The target is a chemotaxis phosphatase CheX-like domain-containing protein from Geodermatophilaceae.

Target sequence: MTTAQTQAQPVSTLLDPATVQSIADEVWPSLVGDGEAFVPVPVAPPAEVVSAWVDIVGPWTGSVVLTCSPATARALTENVLMSRPPAVVDDEDVADALGELANVLGGNIKSVLPGESRLGLPRIGTAPPRGRLDDVCALVGQWRGDFLTITVQGTAPHPSGTEVPQ

Starting minibinder: SQAIIEALESEVRILKAKITWVQLQIRYNERHASEVDPEEFREIMKSLYEQLASLQAQLAEAIAALEAELAKQ

Every structure and every change in binding described here is a computational prediction, with nothing measured at the bench.

The first candidate, Tyr28Leu + Arg31Gln, is computed to be neutral relative to the starting design. Both positions lie on the binder's first helix, where Tyr28 rests against target Leu81, Met82 and Asp93, and Arg31 forms salt bridges with the target's acidic Asp90, Glu92 and Asp93. Neither replacement keeps a stable contact, and the binder shifts on the surface. The contacts do not explain why these losses cost so little. The starting design remains the incumbent.

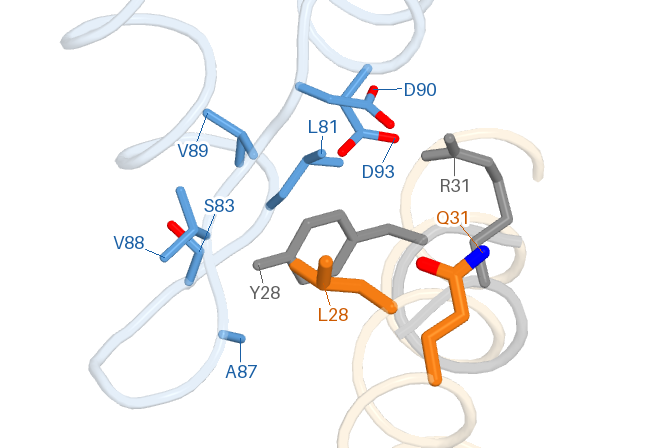
Tyr28Leu + Arg31Gln near target Leu81, Asp90 and Asp93, with old side chains in gray, new ones in orange and target residues in blue. Here and below, any dashes link polar atoms that lie close in one sampled model; the text goes by what most predictions agree on, which may be fewer bonds.

Lys18Val + Tyr28Trp is computed to be strongly unfavorable. In the incumbent, Lys18 lies against target Ser30 and Leu31 and Tyr28 against the target's Leu81 patch, but this candidate cannot be placed on the target with any confidence. The short, branched valine may lack the reach of lysine, or the indole may be too bulky for the site; the two effects cannot be separated.

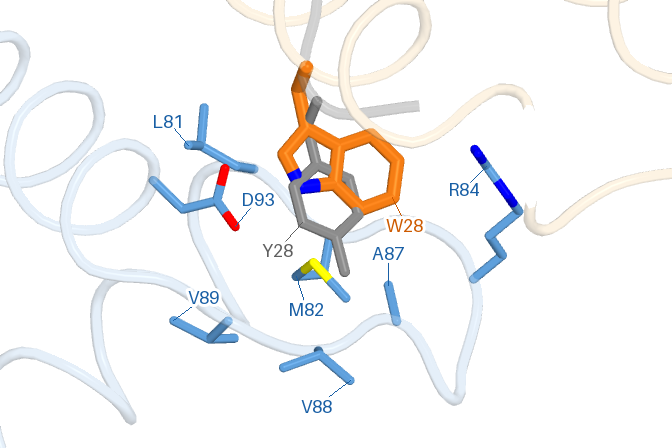
Tyr28Trp with target Leu81, Met82, Arg84 and Asp93.

For Arg13Thr + Tyr28Gln, the computed effect is unfavorable. Position 13 trades a hydrogen bond to target Asn108 for packing against Val104, while position 28 trades its aromatic packing for a hydrogen bond to target Ser83. Nearby, binder Trp21 loses target Leu81, and binder Gln25 loses its hydrogen bond to the target's Val80 backbone. The new contacts apparently do not make up for the old ones.

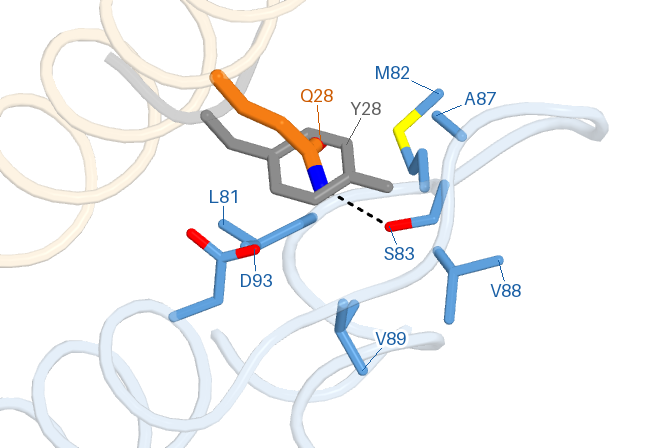
Tyr28Gln beside target Leu81, Met82, Ser83 and Asp93.

Glu40Asp, on the binder's second helix, is computed to be unfavorable. Glu40 forms a salt bridge with Arg84 in a target loop, whereas aspartate finds no lasting partner. The charge is unchanged, so the likely problem is reach, since the side chain is one methylene shorter. Binder Arg13 and Trp21 also lose their respective contacts with target Asn108 and Leu81.

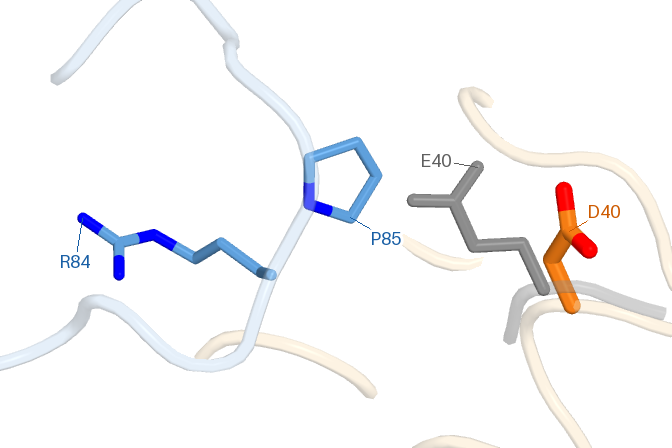
Glu40Asp with target Arg84 and Pro85.

The pair Ala17Gln + Tyr28Phe is computed to be unfavorable. Gln17 keeps the alanine's contact with target Val104 but loses Leu31, and Phe28 still lies against target Leu81 and Asp93, with Ser83 replacing Met82. Binder Ser10 also gives up its hydrogen bond to target Glu26, and binder Lys18 leaves target Ser30 and Leu31. This suggests a looser fit along the early part of the helix, though either substitution could be responsible.

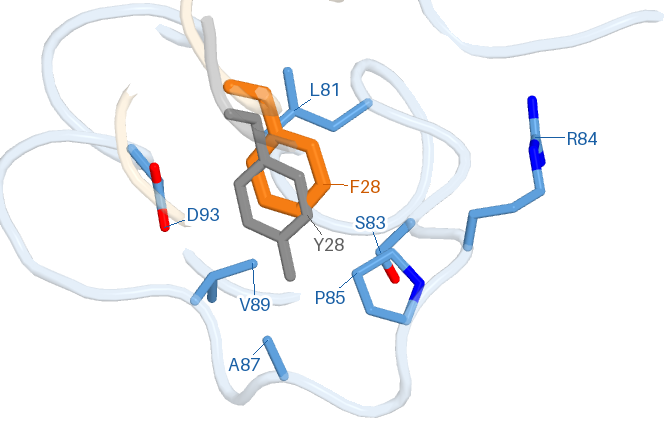
Tyr28Phe among target Leu81, Ser83 and Asp93.

Glu35Gly leaves computed binding essentially unchanged. Glu35, at the end of the first helix, only grazes target Pro86, Ala87 and Val88, and glycine makes no consistent contact. There seems to be little here to lose, and the substitution is not kept.

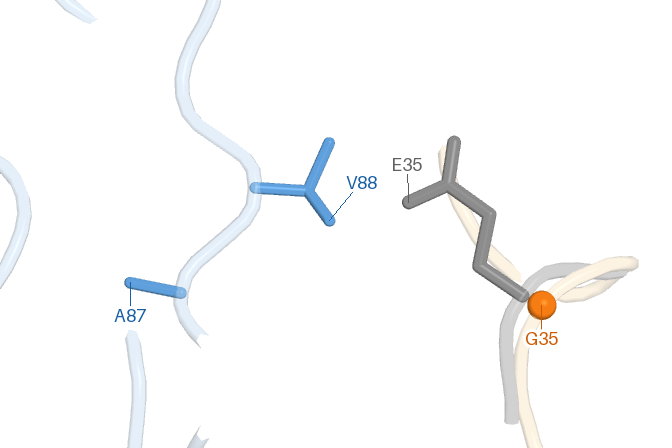
Glu35Gly next to target Ala87 and Val88.

Arg27Phe + Arg31Gly is computed to be neutral. The substitutions remove the salt bridges from Arg27 to target Glu92 and Asp96, along with those from Arg31 to the same acidic stretch. The binder adopts a different pose, with Phe27 against target Ala47, Glu48 and Val49 and Gly31 free of stable contacts. The tie therefore compares two binding modes and does not show that the arginines are dispensable in the original one. The incumbent stays.

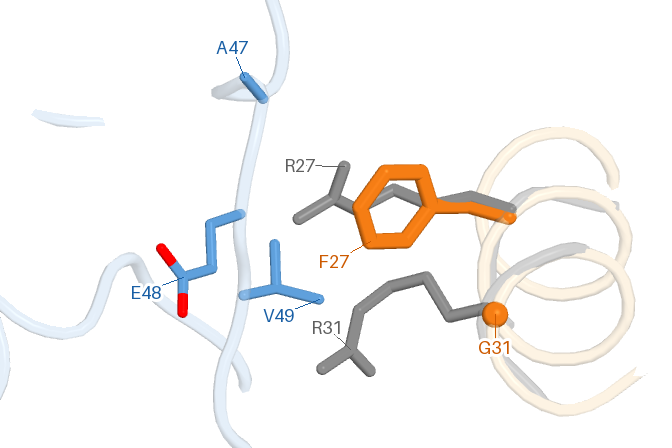
Arg27Phe + Arg31Gly with target Ala47, Glu48 and Val49, the old binder superimposed on the new pose.

With Ser10Asn + Ile44Lys, the computed change is unfavorable. Ser10 hydrogen-bonds to target Glu26, which asparagine merely brushes. On the second helix, Ile44 has a glancing contact with target Ser83 and Arg84 that lysine does not maintain. The binder shifts, taking its Arg13 away from target Asn108 and its Ala17 away from target Leu31 and Val104. The lost hydrogen bond at position 10 and a new positive charge near target Arg84 are both plausible causes.

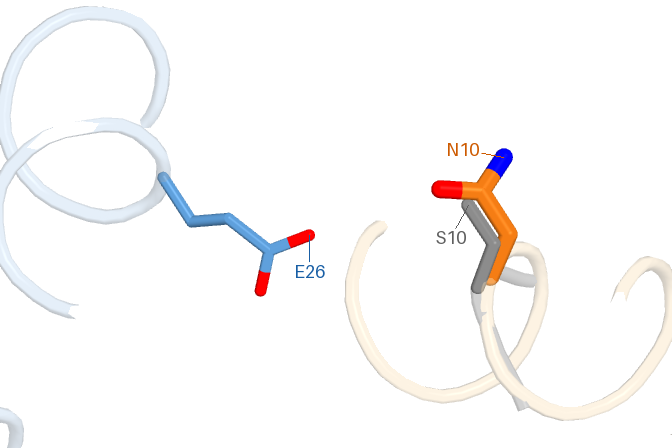
Ser10Asn and target Glu26, with the old binder overlaid on the new pose.

Arg13Trp is computed to be strongly unfavorable. The hydrogen bond to target Asn108 gives way to an indole lying against target Gly107, and binder Ser10 loses its bond to target Glu26. This end of the interface appears to suit a flexible polar side chain much better than a large, rigid ring.

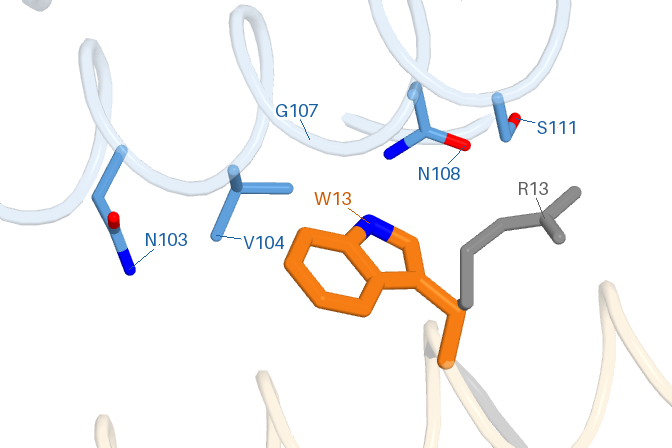
Arg13Trp facing target Val104, Gly107 and Asn108.

Ile14Val + Ala17Asn is computed to be strongly favorable. Where Ile14 only skims target Ser30 and Leu31, Val14 packs against target Glu26. Asn17 exchanges the alanine's packing on target Leu31 and Val104 for a hydrogen bond to Ser30. The helix settles into a shifted position, in which binder Arg13 leaves target Asn108 for a salt bridge with Glu26, binder Thr20 takes over target Leu31 and Val104, and binder Lys18 loses its packing.

The gain plausibly comes from engaging the target's polar Glu26 and Ser30 while keeping the neighboring hydrophobic surface covered. Neither substitution can be credited alone, and both are carried forward in the new incumbent.

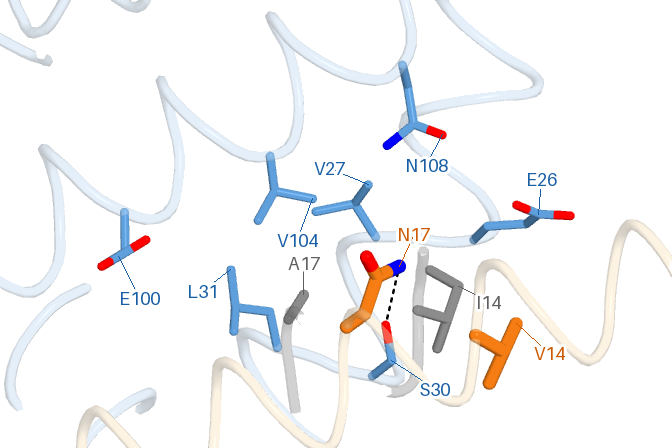
Ile14Val + Ala17Asn with target Glu26, Ser30, Leu31 and Val104.

Against this incumbent, His32Met is computed to be unfavorable. His32, late in the first helix, both packs against target Asp93 and hydrogen-bonds to it. Methionine has no side-chain donor for a carboxylate and holds no contact, which probably accounts for much of the loss. The hydrogen bond from binder Asn17 to target Ser30 also disappears, as does the salt bridge from binder Arg27 to target Asp96.

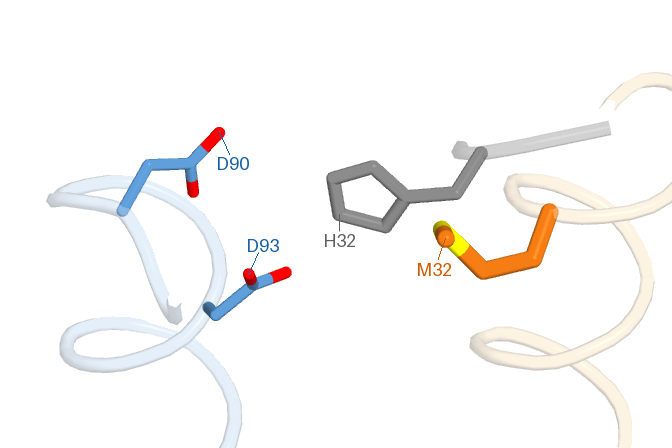
His32Met near target Asp90 and Asp93.

Ser34Lys makes no appreciable difference to computed binding. Neither side chain engages the target from this spot near the end of the first helix, so an extra positive charge without a partner seems to offer nothing. Serine is retained.

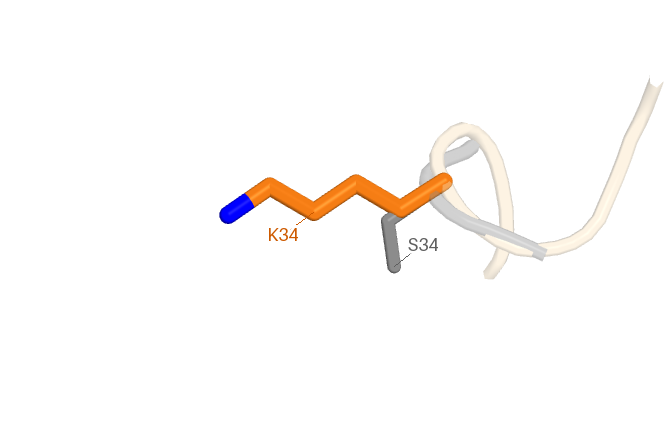
Ser34Lys, with no target residue close enough to draw.

The computed result for Tyr28Phe + Glu39Gly is unfavorable. Phenylalanine lies against target Leu81 and Asp93 just as tyrosine does, and position 39 on the second helix has no persistent contact before or after. Packing alone gives no explanation. The cost could come from the missing hydroxyl or from placing a flexible glycine in a helix.

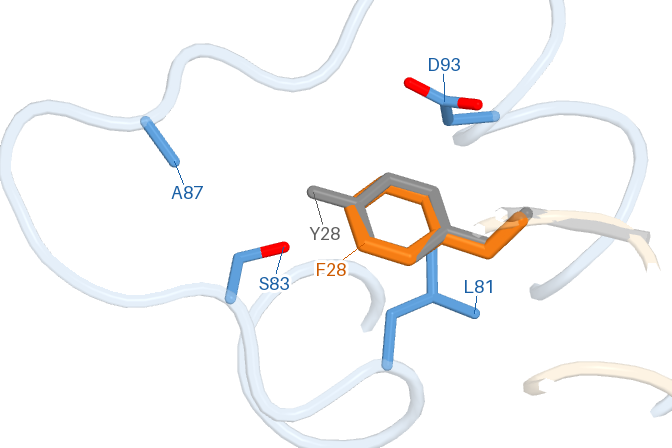
Tyr28Phe with target Leu81, Ser83, Ala87 and Asp93.

Tyr28Phe + Ala57Gly is also computed to be unfavorable. The ring again keeps target Leu81 and Asp93, position 57 on the second helix stays out of contact, and binder Val14 loses its packing against target Glu26. Suspicion falls on the shared Tyr28Phe, although this candidate too puts a glycine in a helix.

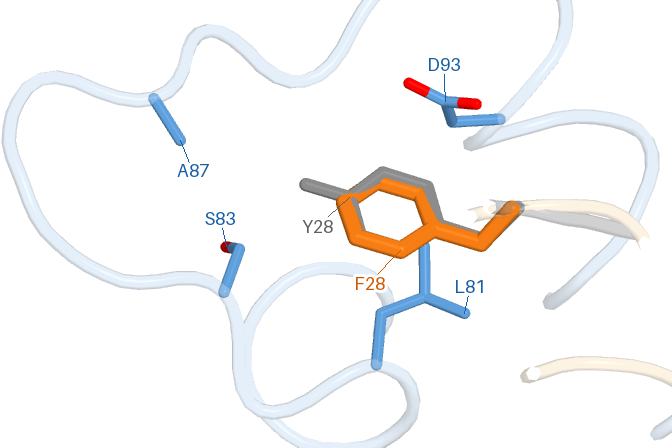
Tyr28Phe alongside target Leu81, Ser83, Ala87 and Asp93.

Glu39Gly on its own is computed to be neutral and is not adopted. Neither residue has a steady partner on the target. Because this glycine is tolerated alone, the penalty for Tyr28Phe + Glu39Gly most likely comes from removing the tyrosine hydroxyl.

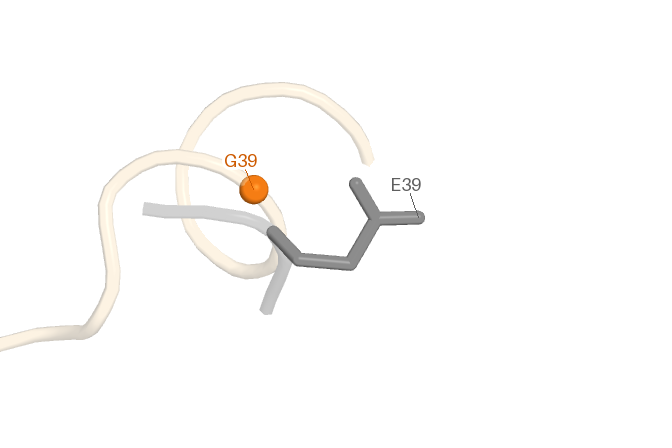
Glu39Gly, with no target residue within drawing range.

For Tyr28Phe + Phe41Tyr, the change is computed to be unfavorable. Phe28 keeps target Leu81 and Asp93 and adds Ala87, while neither ring at position 41 on the second helix engages the target. Tyr28Phe now fares poorly beside several different substitutions, which strengthens the case that the hydroxyl matters when this ring occupies the site.

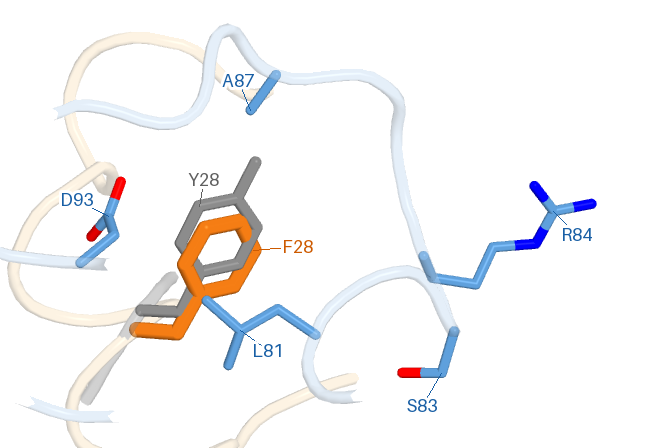
Tyr28Phe near target Leu81, Arg84, Ala87 and Asp93.

Glu40Asp, made this time on the current incumbent, is computed to be neutral. Here Glu40 no longer has its salt bridge to target Arg84, and aspartate makes no stable contact either. That is presumably why a substitution that is costly in the starting design is now harmless: length matters only when there is a partner to reach. Glutamate stays.

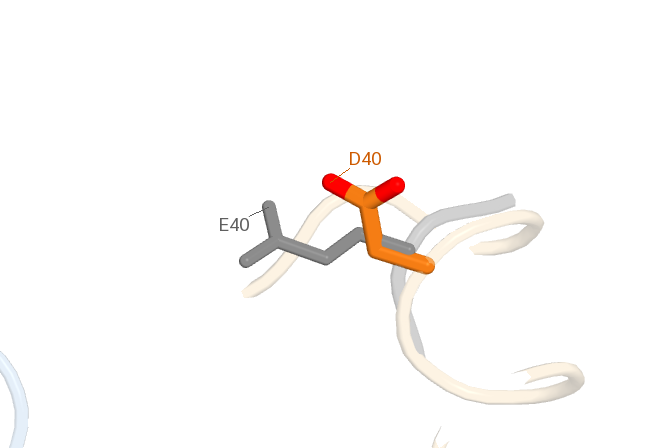
Glu40Asp, with no target residue near enough to show.

Trp21Ala is computed to be favorable and gives the new incumbent. In the middle of the first helix, Trp21 packs against target Leu31 and Met82 and hydrogen-bonds to the Val80 backbone, whereas alanine only lightly touches target Leu31 and Val80. Binder Thr20 loses target Val104, but binder Val14, Asn17 and Lys18 all gain packing against target Ser30. One reading is that the indole, for all its contacts, props the helix away from the surface, and removing it lets the neighbors close in.

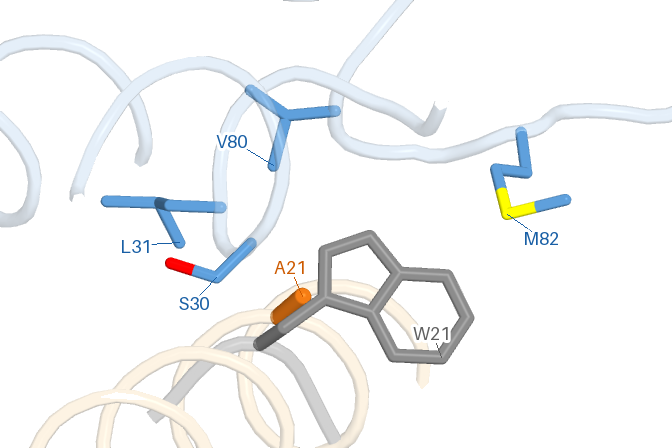
Trp21Ala with target Ser30, Leu31, Val80 and Met82.

The best design overall carries Ile14Val + Ala17Asn + Trp21Ala. It is computed to be far more favorable than the start, and its interface is predicted with confidence.

Final sequence: SQAIIEALESEVRVLKNKITAVQLQIRYNERHASEVDPEEFREIMKSLYEQLASLQAQLAEAIAALEAELAKQ

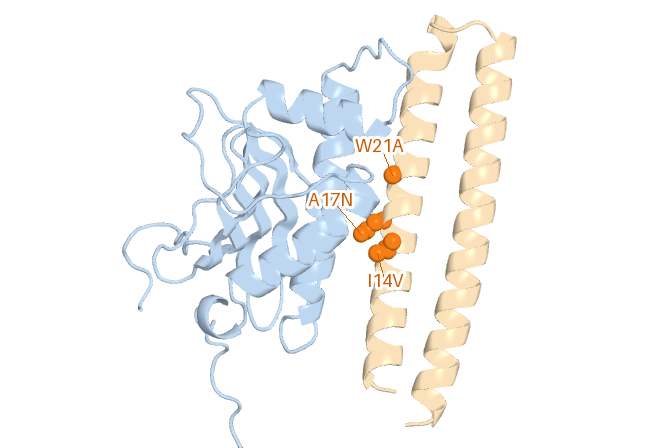
The whole final complex, with the target in pale blue, the binder in pale orange and the side chains that differ from the start as orange spheres.

The predictions favor a binder that meets this target with a single helix, matched to three neighboring patches. At the target's Glu26 and Ser30, they favor polar partners and modest bulk: binder Ser10 and Arg13 to bond with the glutamate, Asn17 to bond with the serine, and Val14 and Lys18 to pack alongside. In the middle, they favor a small alanine at binder position 21. The packing there falls to binder Thr20 and Leu24, against target Leu31, Val80, Asp96, Ala97 and Glu100, while binder Gln25 bonds to the target's Val80 backbone.

At the target's acidic stretch, from Glu92 to Glu100, the favored design offers positive charges and hydrogen-bond donors through its Arg27, Arg31 and His32. It also keeps Tyr28, which packs against target Leu81 and Asp93 and, in the final model, hydrogen-bonds to the target's Val88 backbone, consistent with a role for the hydroxyl.

On the binder, the predictions argue against tryptophan at 13, methionine at 32, phenylalanine at 28 and, once Val14 and Asn17 are present, tryptophan at 21. Single substitutions at positions with little or no contact bring no computed gain, and the length of the acidic side chain at 40 appears to matter only in a pose where it can reach target Arg84.